# Changing a nanobody against a DUF4189 protein

The target is a DUF4189 domain-containing protein from Notoacmeibacter sp., and the sequence used here may be just one domain of it.

Target sequence: MKTGLLKSAFVCCMLATGLAGITPAFAQDYYGAIAYSPERGAWGWAKDYQSQDEAEDRAMEECEQRSDGTECRVATWFRNGCGSLASGPNGWGADWGNSDWEAATKAMERCSEHSKDCKVKEKICVQQ

The binder is a 123-residue nanobody, numbered sequentially along its chain, as is the target.

Starting nanobody: QVQLQESGGGLVQAGGSLRLSCTTSGLTNGRYTISWFRQAPGEEREFVGAIRSRRGKTDYADSVKGRFTISRDNAKNTFYLQMNSLKTEDTAVYYCAAWVTGSQGRGVPTDYWGQGTQVTVSS

Folding the sequences together gives this model.
Amino acid sequence: MKTGLLKSAFVCCMLATGLAGITPAFAQDYYGAIAYSPERGAWGWAKDYQSQDEAEDRAMEECEQRSDGTECRVATWFRNGCGSLASGPNGWGADWGNSDWEAATKAMERCSEHSKDCKVKEKICVQQ
Amino acid sequence: QVQLQESGGGLVQAGGSLRLSCTTSGLTNGRYTISWFRQAPGEEREFVGAIRSRRGKTDYADSVKGRFTISRDNAKNTFYLQMNSLKTEDTAVYYCAAWVTGSQGRGVPTDYWGQGTQVTVSS
Repeated sequence: MKTGLLKSAFVCCMLATGLAGITPAFAQDYYGAIAYSPERGAWGWAKDYQSQDEAEDRAMEECEQRSDGTECRVATWFRNGCGSLASGPNGWGADWGNSDWEAATKAMERCSEHSKDCKVKEKICVQQ
Repeated sequence: QVQLQESGGGLVQAGGSLRLSCTTSGLTNGRYTISWFRQAPGEEREFVGAIRSRRGKTDYADSVKGRFTISRDNAKNTFYLQMNSLKTEDTAVYYCAAWVTGSQGRGVPTDYWGQGTQVTVSS
């Protein structure tokens, strides 16, 4: 009968994980959101939350305080990126992108579908 | 394919109560807000209150706080506006509307609206 070779498999695995200070570099998701009240023209934002719900809730709370009870809605949310809000006299738009420039350009495009004289109102990026 | 229909409007005396319904179809298990608005003749449309689909958080205009309550019945796909202590100033066409947040974070200004229901409060 052949004897097992048990010793070599266990020692090699331990040495490979001996760097206790090095964790796998999993990207932690960071969420942001922008909320907007078209009726009041007020907005709020949040960034660097670990969940979409928390980011949206915070953005909504900020918008509701600034709108004095006038309707707010989540205009955009974003994960590991940027969001932007644009508005004009007759409409608004919001979008997200991998950079503040991309988000703002897309928000302006959305706004321009509904209004002339759109302007960027906000650009927000999450950390990392 | 989102559709909204209001019902339950009518004539009521001041101090009375009325419950409006907003029956919905085509809403997903996504994130949306159902809002009530009203418009009196010759006036701009006014926000009344809203309920978020997630966690059911409500918000109200100051003019109706403590008198109006929004609720929902998920089994019937219906949202309610309970109006108590009605005043003649509450006379208006009442609308429900839906905002749906896009699946990839894009907010759109396209809203879904019902046709409205008349509420008349007599003195």

The site on the target includes an acidic helix from Gln52 to Glu64, a loop around Glu71, strands spanning Arg73 to Trp77 and Trp92 to Trp96, and a helix carrying Arg110 and His114. All structures and effects described here are computed predictions, not measurements.

## Arg31 to Lys and Lys57 to Arg

Changing Arg31 to Lys in CDR1 and Lys57 to Arg in CDR2 is predicted to weaken binding. Arg31 lies against the target's Gln52 and forms salt bridges with its Asp53 and Glu56, while the binder's Lys57 only grazes the target's Glu61. The variant cannot be placed reliably on the target. Both charges are preserved, so side-chain shape may matter, though either change could be responsible.

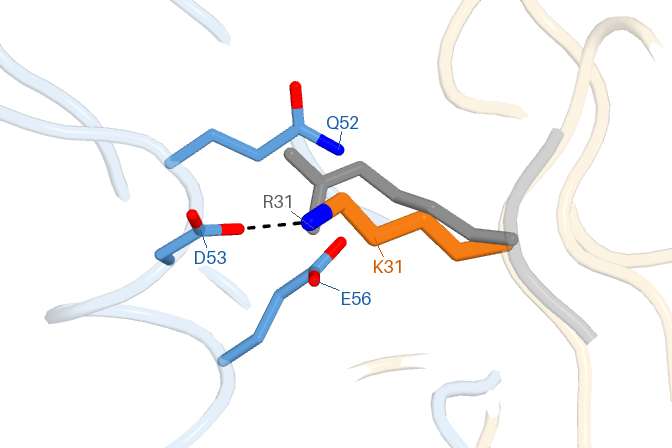
Arg31 to Lys beside the target's Gln52, Asp53 and Glu56, with the old side chain gray, the new one orange and target residues blue. In every panel, a dashed line is a polar contact in that particular model; the text goes by what most predictions agree on, which may be fewer bonds.

## Trp99 to Glu

With Trp99 changed to Glu in CDR3, predicted affinity falls. The tryptophan rests against the target's Arg73, and although glutamate could in principle pair with that arginine, no dependable arrangement emerges. Losing the broad aromatic surface probably costs more than the charge offers.

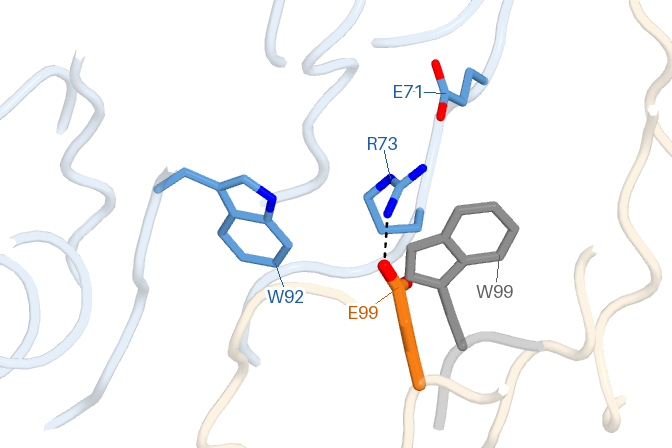
Trp99 to Glu with the target's Glu71, Arg73 and Trp92.

## Trp99 to Tyr and Asp111 to Leu

Two CDR3 changes, Trp99 to Tyr and Asp111 to Leu, are predicted to strengthen binding greatly. Tyr99 keeps the contact with the target's Arg73, adds one with its Trp92 and hydrogen bonds to the backbone of its Val74. Leu111 gives up a salt bridge to Arg73 but still leans against it.

Nearby, the binder's Val108 now meets the target's Arg110 and His114, and the backbone of the binder's Pro109 hydrogen bonds to Arg73. The loop seems better seated, though this design cannot apportion the credit. Both changes are carried forward.

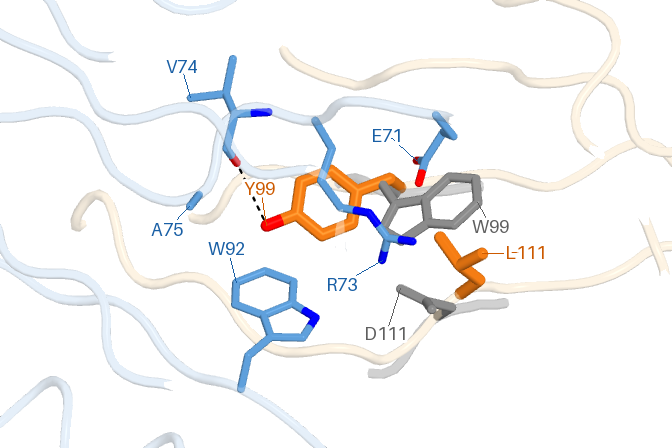
Trp99 to Tyr and Asp111 to Leu with the target's Glu71, Arg73, Val74, Ala75 and Trp92.

## Pro109 to Ile

Changing Pro109 to Ile in CDR3 has a strongly negative predicted effect. Besides its backbone bond to the target's Arg73, the proline nestles against the target's Trp92 and His114. With isoleucine, the position of the nanobody becomes uncertain. Proline's compact ring restricts the backbone, and another hydrophobic side chain may be unable to hold the same loop shape.

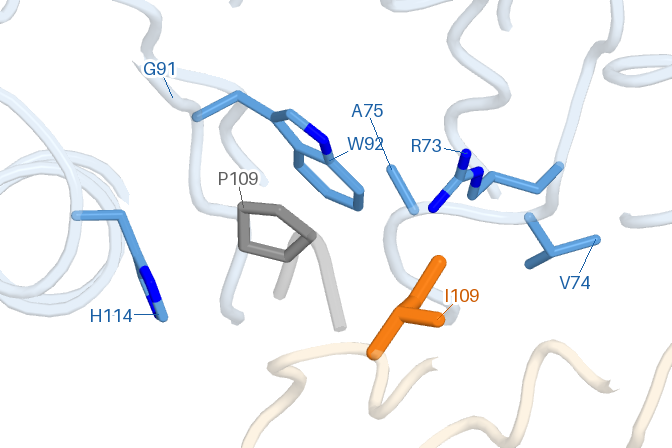
Pro109 to Ile, laid onto the earlier design's pose, with the target's Arg73, Val74, Ala75, Gly91, Trp92 and His114.

## Gly102 to Thr and Gly107 to Gln

The design with Gly102 to Thr and Gly107 to Gln, both in CDR3, is predicted to bind much more weakly. Gly102 only brushes the target's Trp77, whereas Gly107 makes backbone-to-backbone hydrogen bonds with the target's Ala75 and Ala94. No trustworthy complex is found. Such a close approach may leave no room for a side chain at 107, but the threonine could also contribute.

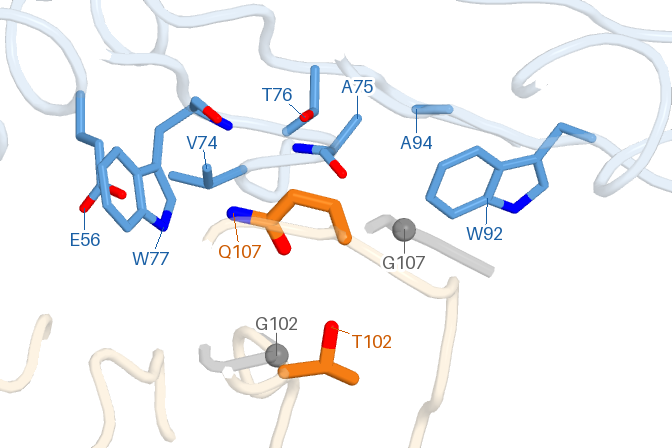
Gly102 to Thr and Gly107 to Gln with the target's Glu56, Val74, Ala75, Thr76, Trp77, Trp92 and Ala94.

## Gly102 to Ser

Changing Gly102 to Ser is expected to enhance affinity. Where glycine made only a glancing contact, the serine's backbone hydrogen bonds to the target's Trp77. The binder's Tyr99 also settles against the target's Val74, while its Arg31 loses a hydrogen bond to the target's Gln52. Since the new bond comes from the backbone, serine may help by steadying the loop. It joins the best design so far.

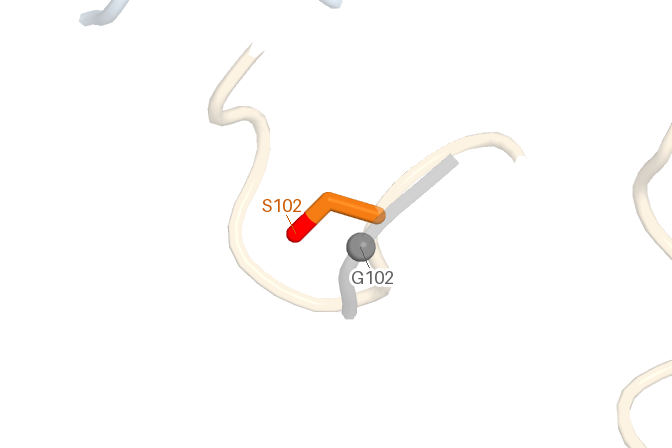
Gly102 to Ser, with no target residue close enough to be drawn.

## Pro109 to Phe

Predicted affinity falls steeply when Pro109 becomes Phe. An aromatic ring might seem a natural partner for the target's Trp92 and His114, which the proline touches, but the variant has no convincing placement. As with isoleucine, the likely problem is losing proline's small, rigid shape.

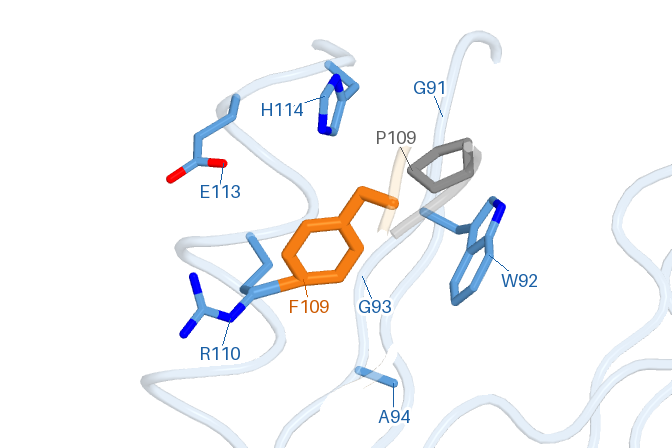
Pro109 to Phe with the target's Gly91, Trp92, Gly93, Ala94, Arg110, Glu113 and His114.

## Arg31 to Gln and Asp59 to Lys

Arg31 to Gln, together with Asp59 to Lys in CDR2, is expected to reduce affinity sharply. Asp59 sits close to the target's Glu64, so lysine could relieve a repulsion. Glutamine, however, cannot reproduce Arg31's salt bridges to the target's Asp53 and Glu56. The modelled complex is unreliable, and the two effects cannot be separated.

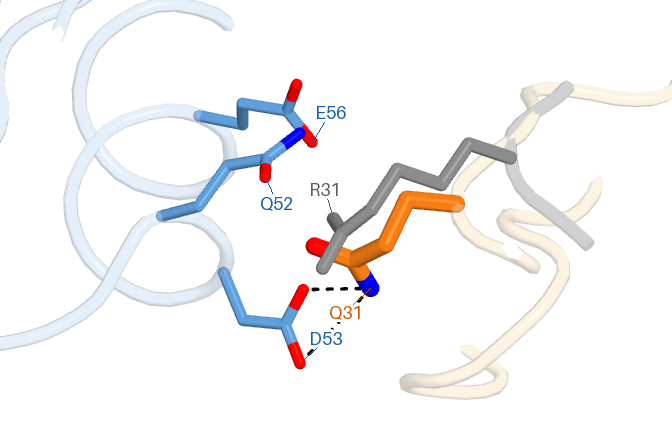
Arg31 to Gln with the target's Gln52, Asp53 and Glu56.

## Arg54 to Phe and Pro109 to Ala

For Arg54 to Phe in CDR2 plus Pro109 to Ala, the predicted effect is strongly negative. The first change removes a salt bridge to the target's Asp53, and the second removes the ring that fits against its Trp92 and His114. Either loss could explain why the nanobody finds no clear position.

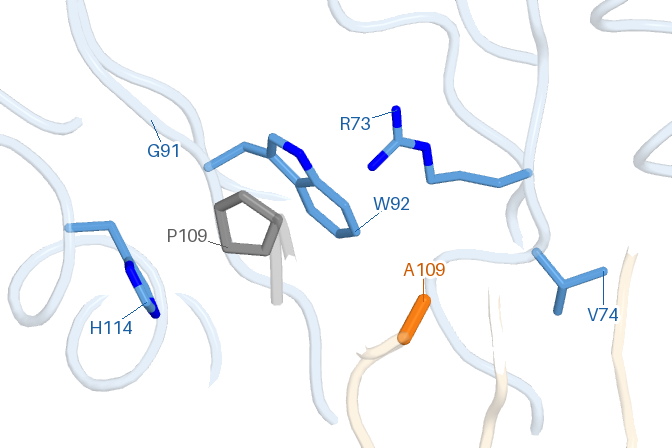
Pro109 to Ala, laid onto the earlier design's pose, with the target's Arg73, Val74, Gly91, Trp92 and His114.

## Arg54 to Gly and Gly107 to Asp

Changing Arg54 to Gly and Gly107 to Asp is predicted to weaken binding greatly. The salt bridge to the target's Asp53 is again removed, and a charged side chain appears where the binder's backbone pairs with the target's Ala75 and Ala94. The resulting structure is too uncertain to interpret, and neither change can be singled out.

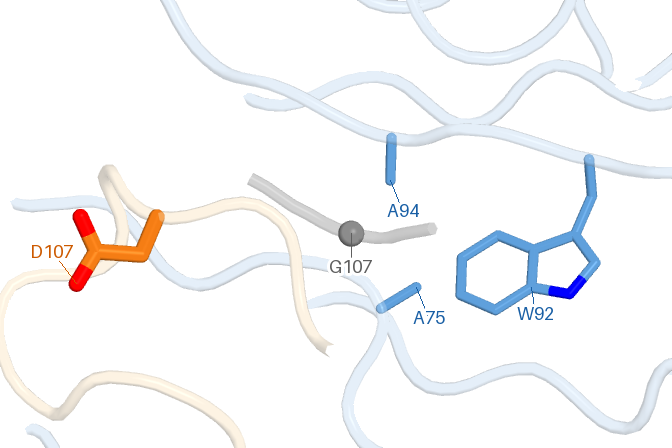
Gly107 to Asp, laid onto the earlier design's pose, with the target's Ala75, Trp92 and Ala94.

## Arg31 to His

With Arg31 changed to His, the nanobody is predicted to bind far more weakly. Histidine still touches the target's Gln52 and hydrogen bonds to it and to Glu56, but the salt bridges to Asp53 and Glu56 are gone.

Elsewhere, the binder's Ser35 and Thr101 gain hydrogen bonds to the target's Glu71 and Val74 backbone, respectively. The binder's Lys57, Tyr99 and Ser102 lose contacts with the target's Asp57, Val74 and Trp77. Together with the lysine and glutamine designs, this suggests that the acidic helix suits arginine's reach and broad, charged tip.

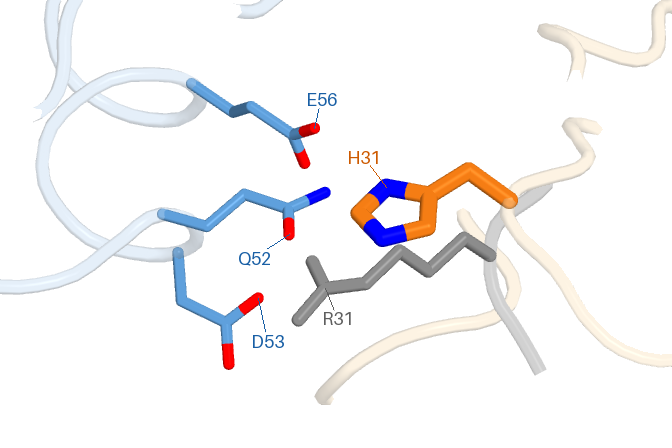
Arg31 to His with the target's Gln52, Asp53 and Glu56.

## Arg106 to Glu

Changing Arg106 to Glu in CDR3 is expected to reduce affinity greatly. The arginine lies against the target's Asp95 and Arg110, and reversing its charge leaves no credible complex. Repulsion from Asp95 may outweigh any attraction to Arg110.

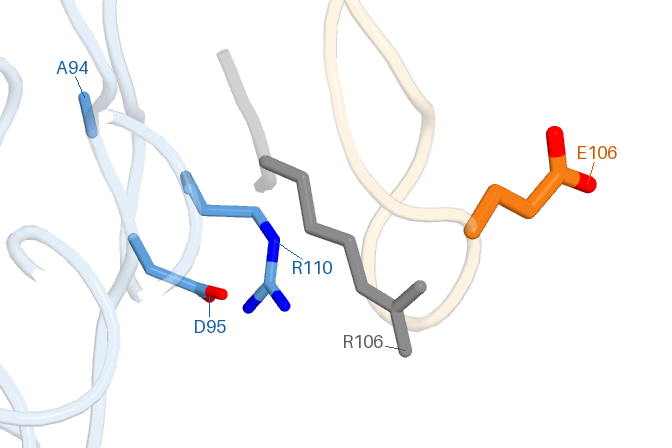
Arg106 to Glu, laid onto the earlier design's pose, with the target's Ala94, Asp95 and Arg110.

## Tyr99 to Phe, with Leu111

Changing Tyr99 to Phe makes predicted affinity fall sharply. Tyrosine contacts the target's Arg73, Val74 and Trp92 and hydrogen bonds to the Val74 backbone. Phenylalanine lacks only the hydroxyl, yet the variant cannot be positioned with confidence. The hydroxyl seems to matter, although this need not be through that particular bond.

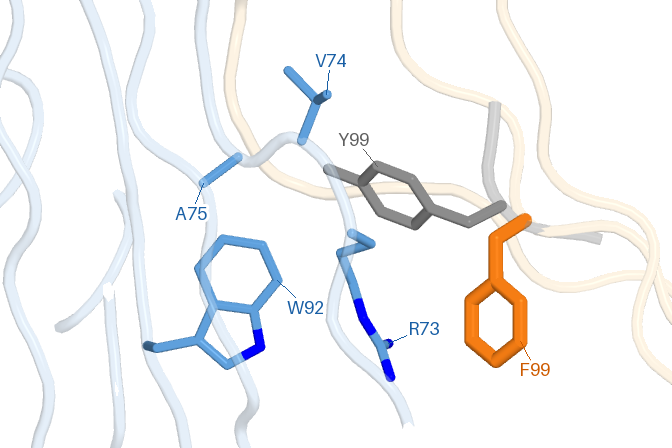
Tyr99 to Phe with the target's Arg73, Val74, Ala75 and Trp92.

## Arg52 to Tyr and Arg106 to Asp

Arg52 to Tyr in CDR2, combined with Arg106 to Asp, has a large negative predicted effect. The binder's Arg52 forms a salt bridge with the target's Asp57 and rests on its Met60. Tyrosine cannot supply that charge, and Asp106 again puts an acid near the target's Asp95. Either could account for the lack of a well-defined complex.

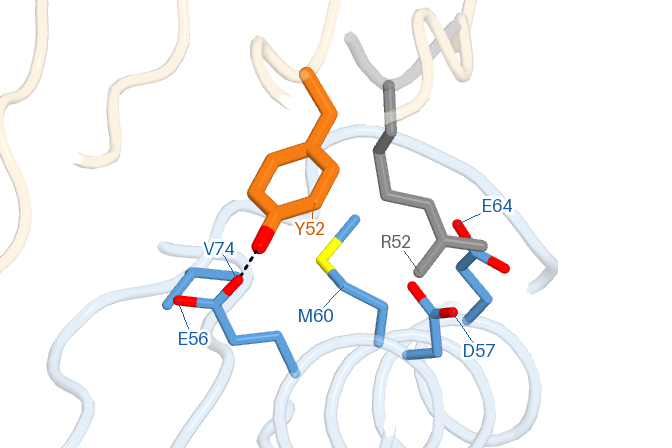
Arg52 to Tyr with the target's Glu56, Asp57, Met60, Glu64 and Val74.

## Leu111 to Asp

Changing Leu111 back to Asp is predicted to strengthen binding. Aspartate restores the salt bridge to the target's Arg73, which apparently outweighs sitting near the target's like-charged Glu71. The gain comes even though the binder's Tyr99 loses its hydrogen bond and contact with the target's Val74, and its Val108 loses touch with the target's His114.

This suggests that the earlier paired gain came from Tyr99 and did not need leucine. Asp111 is carried forward alongside Tyr99 and Ser102.

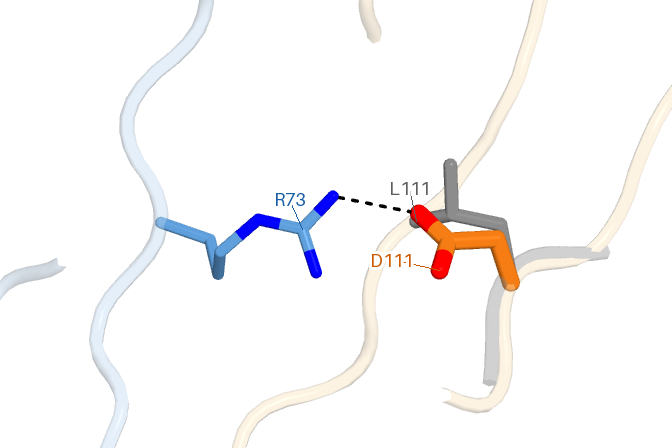
Leu111 to Asp with the target's Arg73.

## Tyr99 to Phe, with Asp111

On this new background, Tyr99 to Phe is predicted to weaken binding greatly. The ring still touches the target's Arg73 but trades Trp92 for Glu71. The binder's framework residue Phe47 exchanges the target's Glu71 for Gly69, and the binder's Val108 regains the target's His114.

Tyr99 has no bond to the target's Val74 here, so losing that bond cannot be the cause. The hydroxyl may help orient the ring toward Trp92, but the contacts do not fully explain the drop.

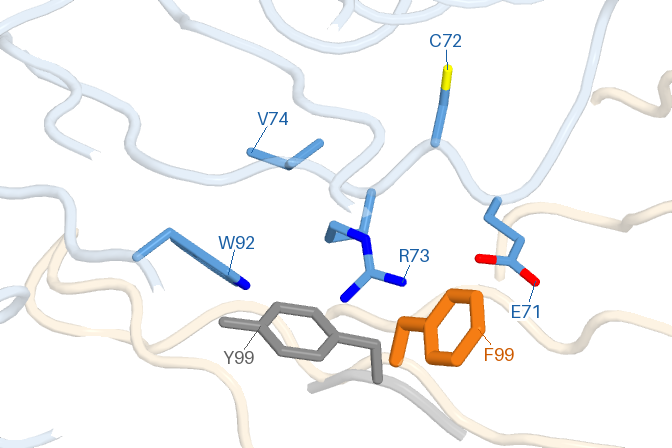
Tyr99 to Phe with the target's Glu71, Cys72, Arg73, Val74 and Trp92.

## Arg106 to Gln

Changing Arg106 to Gln leaves predicted affinity essentially unchanged. In the best design so far, the arginine forms a salt bridge with the target's Asp95 but also presses against the target's like-charged Arg110. Glutamine keeps the Arg110 contact and drops both the attraction and the repulsion, which may roughly cancel. Arg106 is retained.

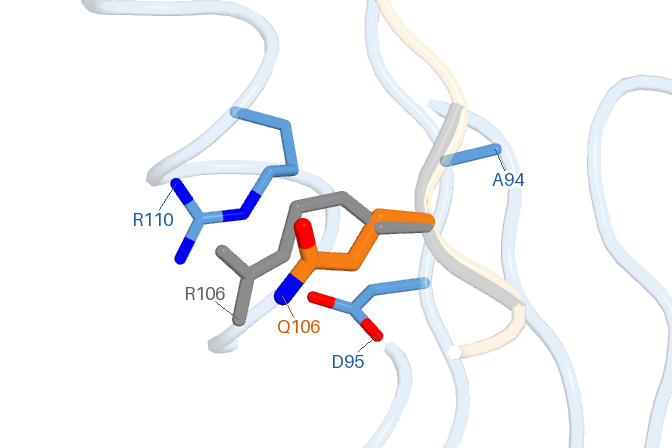
Arg106 to Gln with the target's Ala94, Asp95 and Arg110.

## What this target wants from a binder

The best design overall differs from the start by Trp99 to Tyr and Gly102 to Ser. It is predicted to bind much more tightly, with a confidently modelled interface.

Final nanobody: QVQLQESGGGLVQAGGSLRLSCTTSGLTNGRYTISWFRQAPGEEREFVGAIRSRRGKTDYADSVKGRFTISRDNAKNTFYLQMNSLKTEDTAVYYCAAYVTSSQGRGVPTDYWGQGTQVTVSS

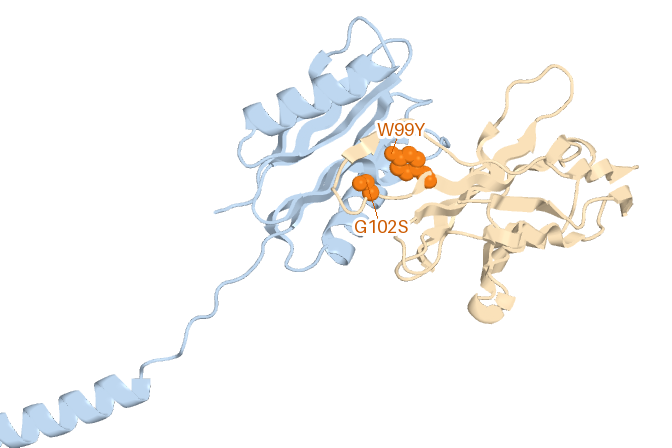
The whole final complex, with the target pale blue, the binder pale orange and the side chains that differ from the start as orange spheres.

Opposite the target's acidic helix, the predictions favor positive charge. The binder's Arg31 pairs with the target's Asp53 and Glu56, and its Arg52, Arg54 and Arg55 form salt bridges with the target's Asp53 or Asp57. The evidence is firmest for Arg31, the only one changed alone.

In CDR3, they favor Tyr99 against the target's Arg73 and Trp92, Pro109 against its Trp92 and His114, and Asp111 paired with its Arg73. The binder's Ser102, Gln104, Gly105 and Gly107 hold the target's strands through backbone hydrogen bonds. Serine is preferred to glycine at 102, and 107 probably needs to stay glycine, though it was never changed alone. Position 106 accepts arginine or neutral glutamine.

The predictions argue against replacing Arg31 or Pro109, adding a side chain at 107, placing an acid at 99 or 106, and removing the hydroxyl of Tyr99.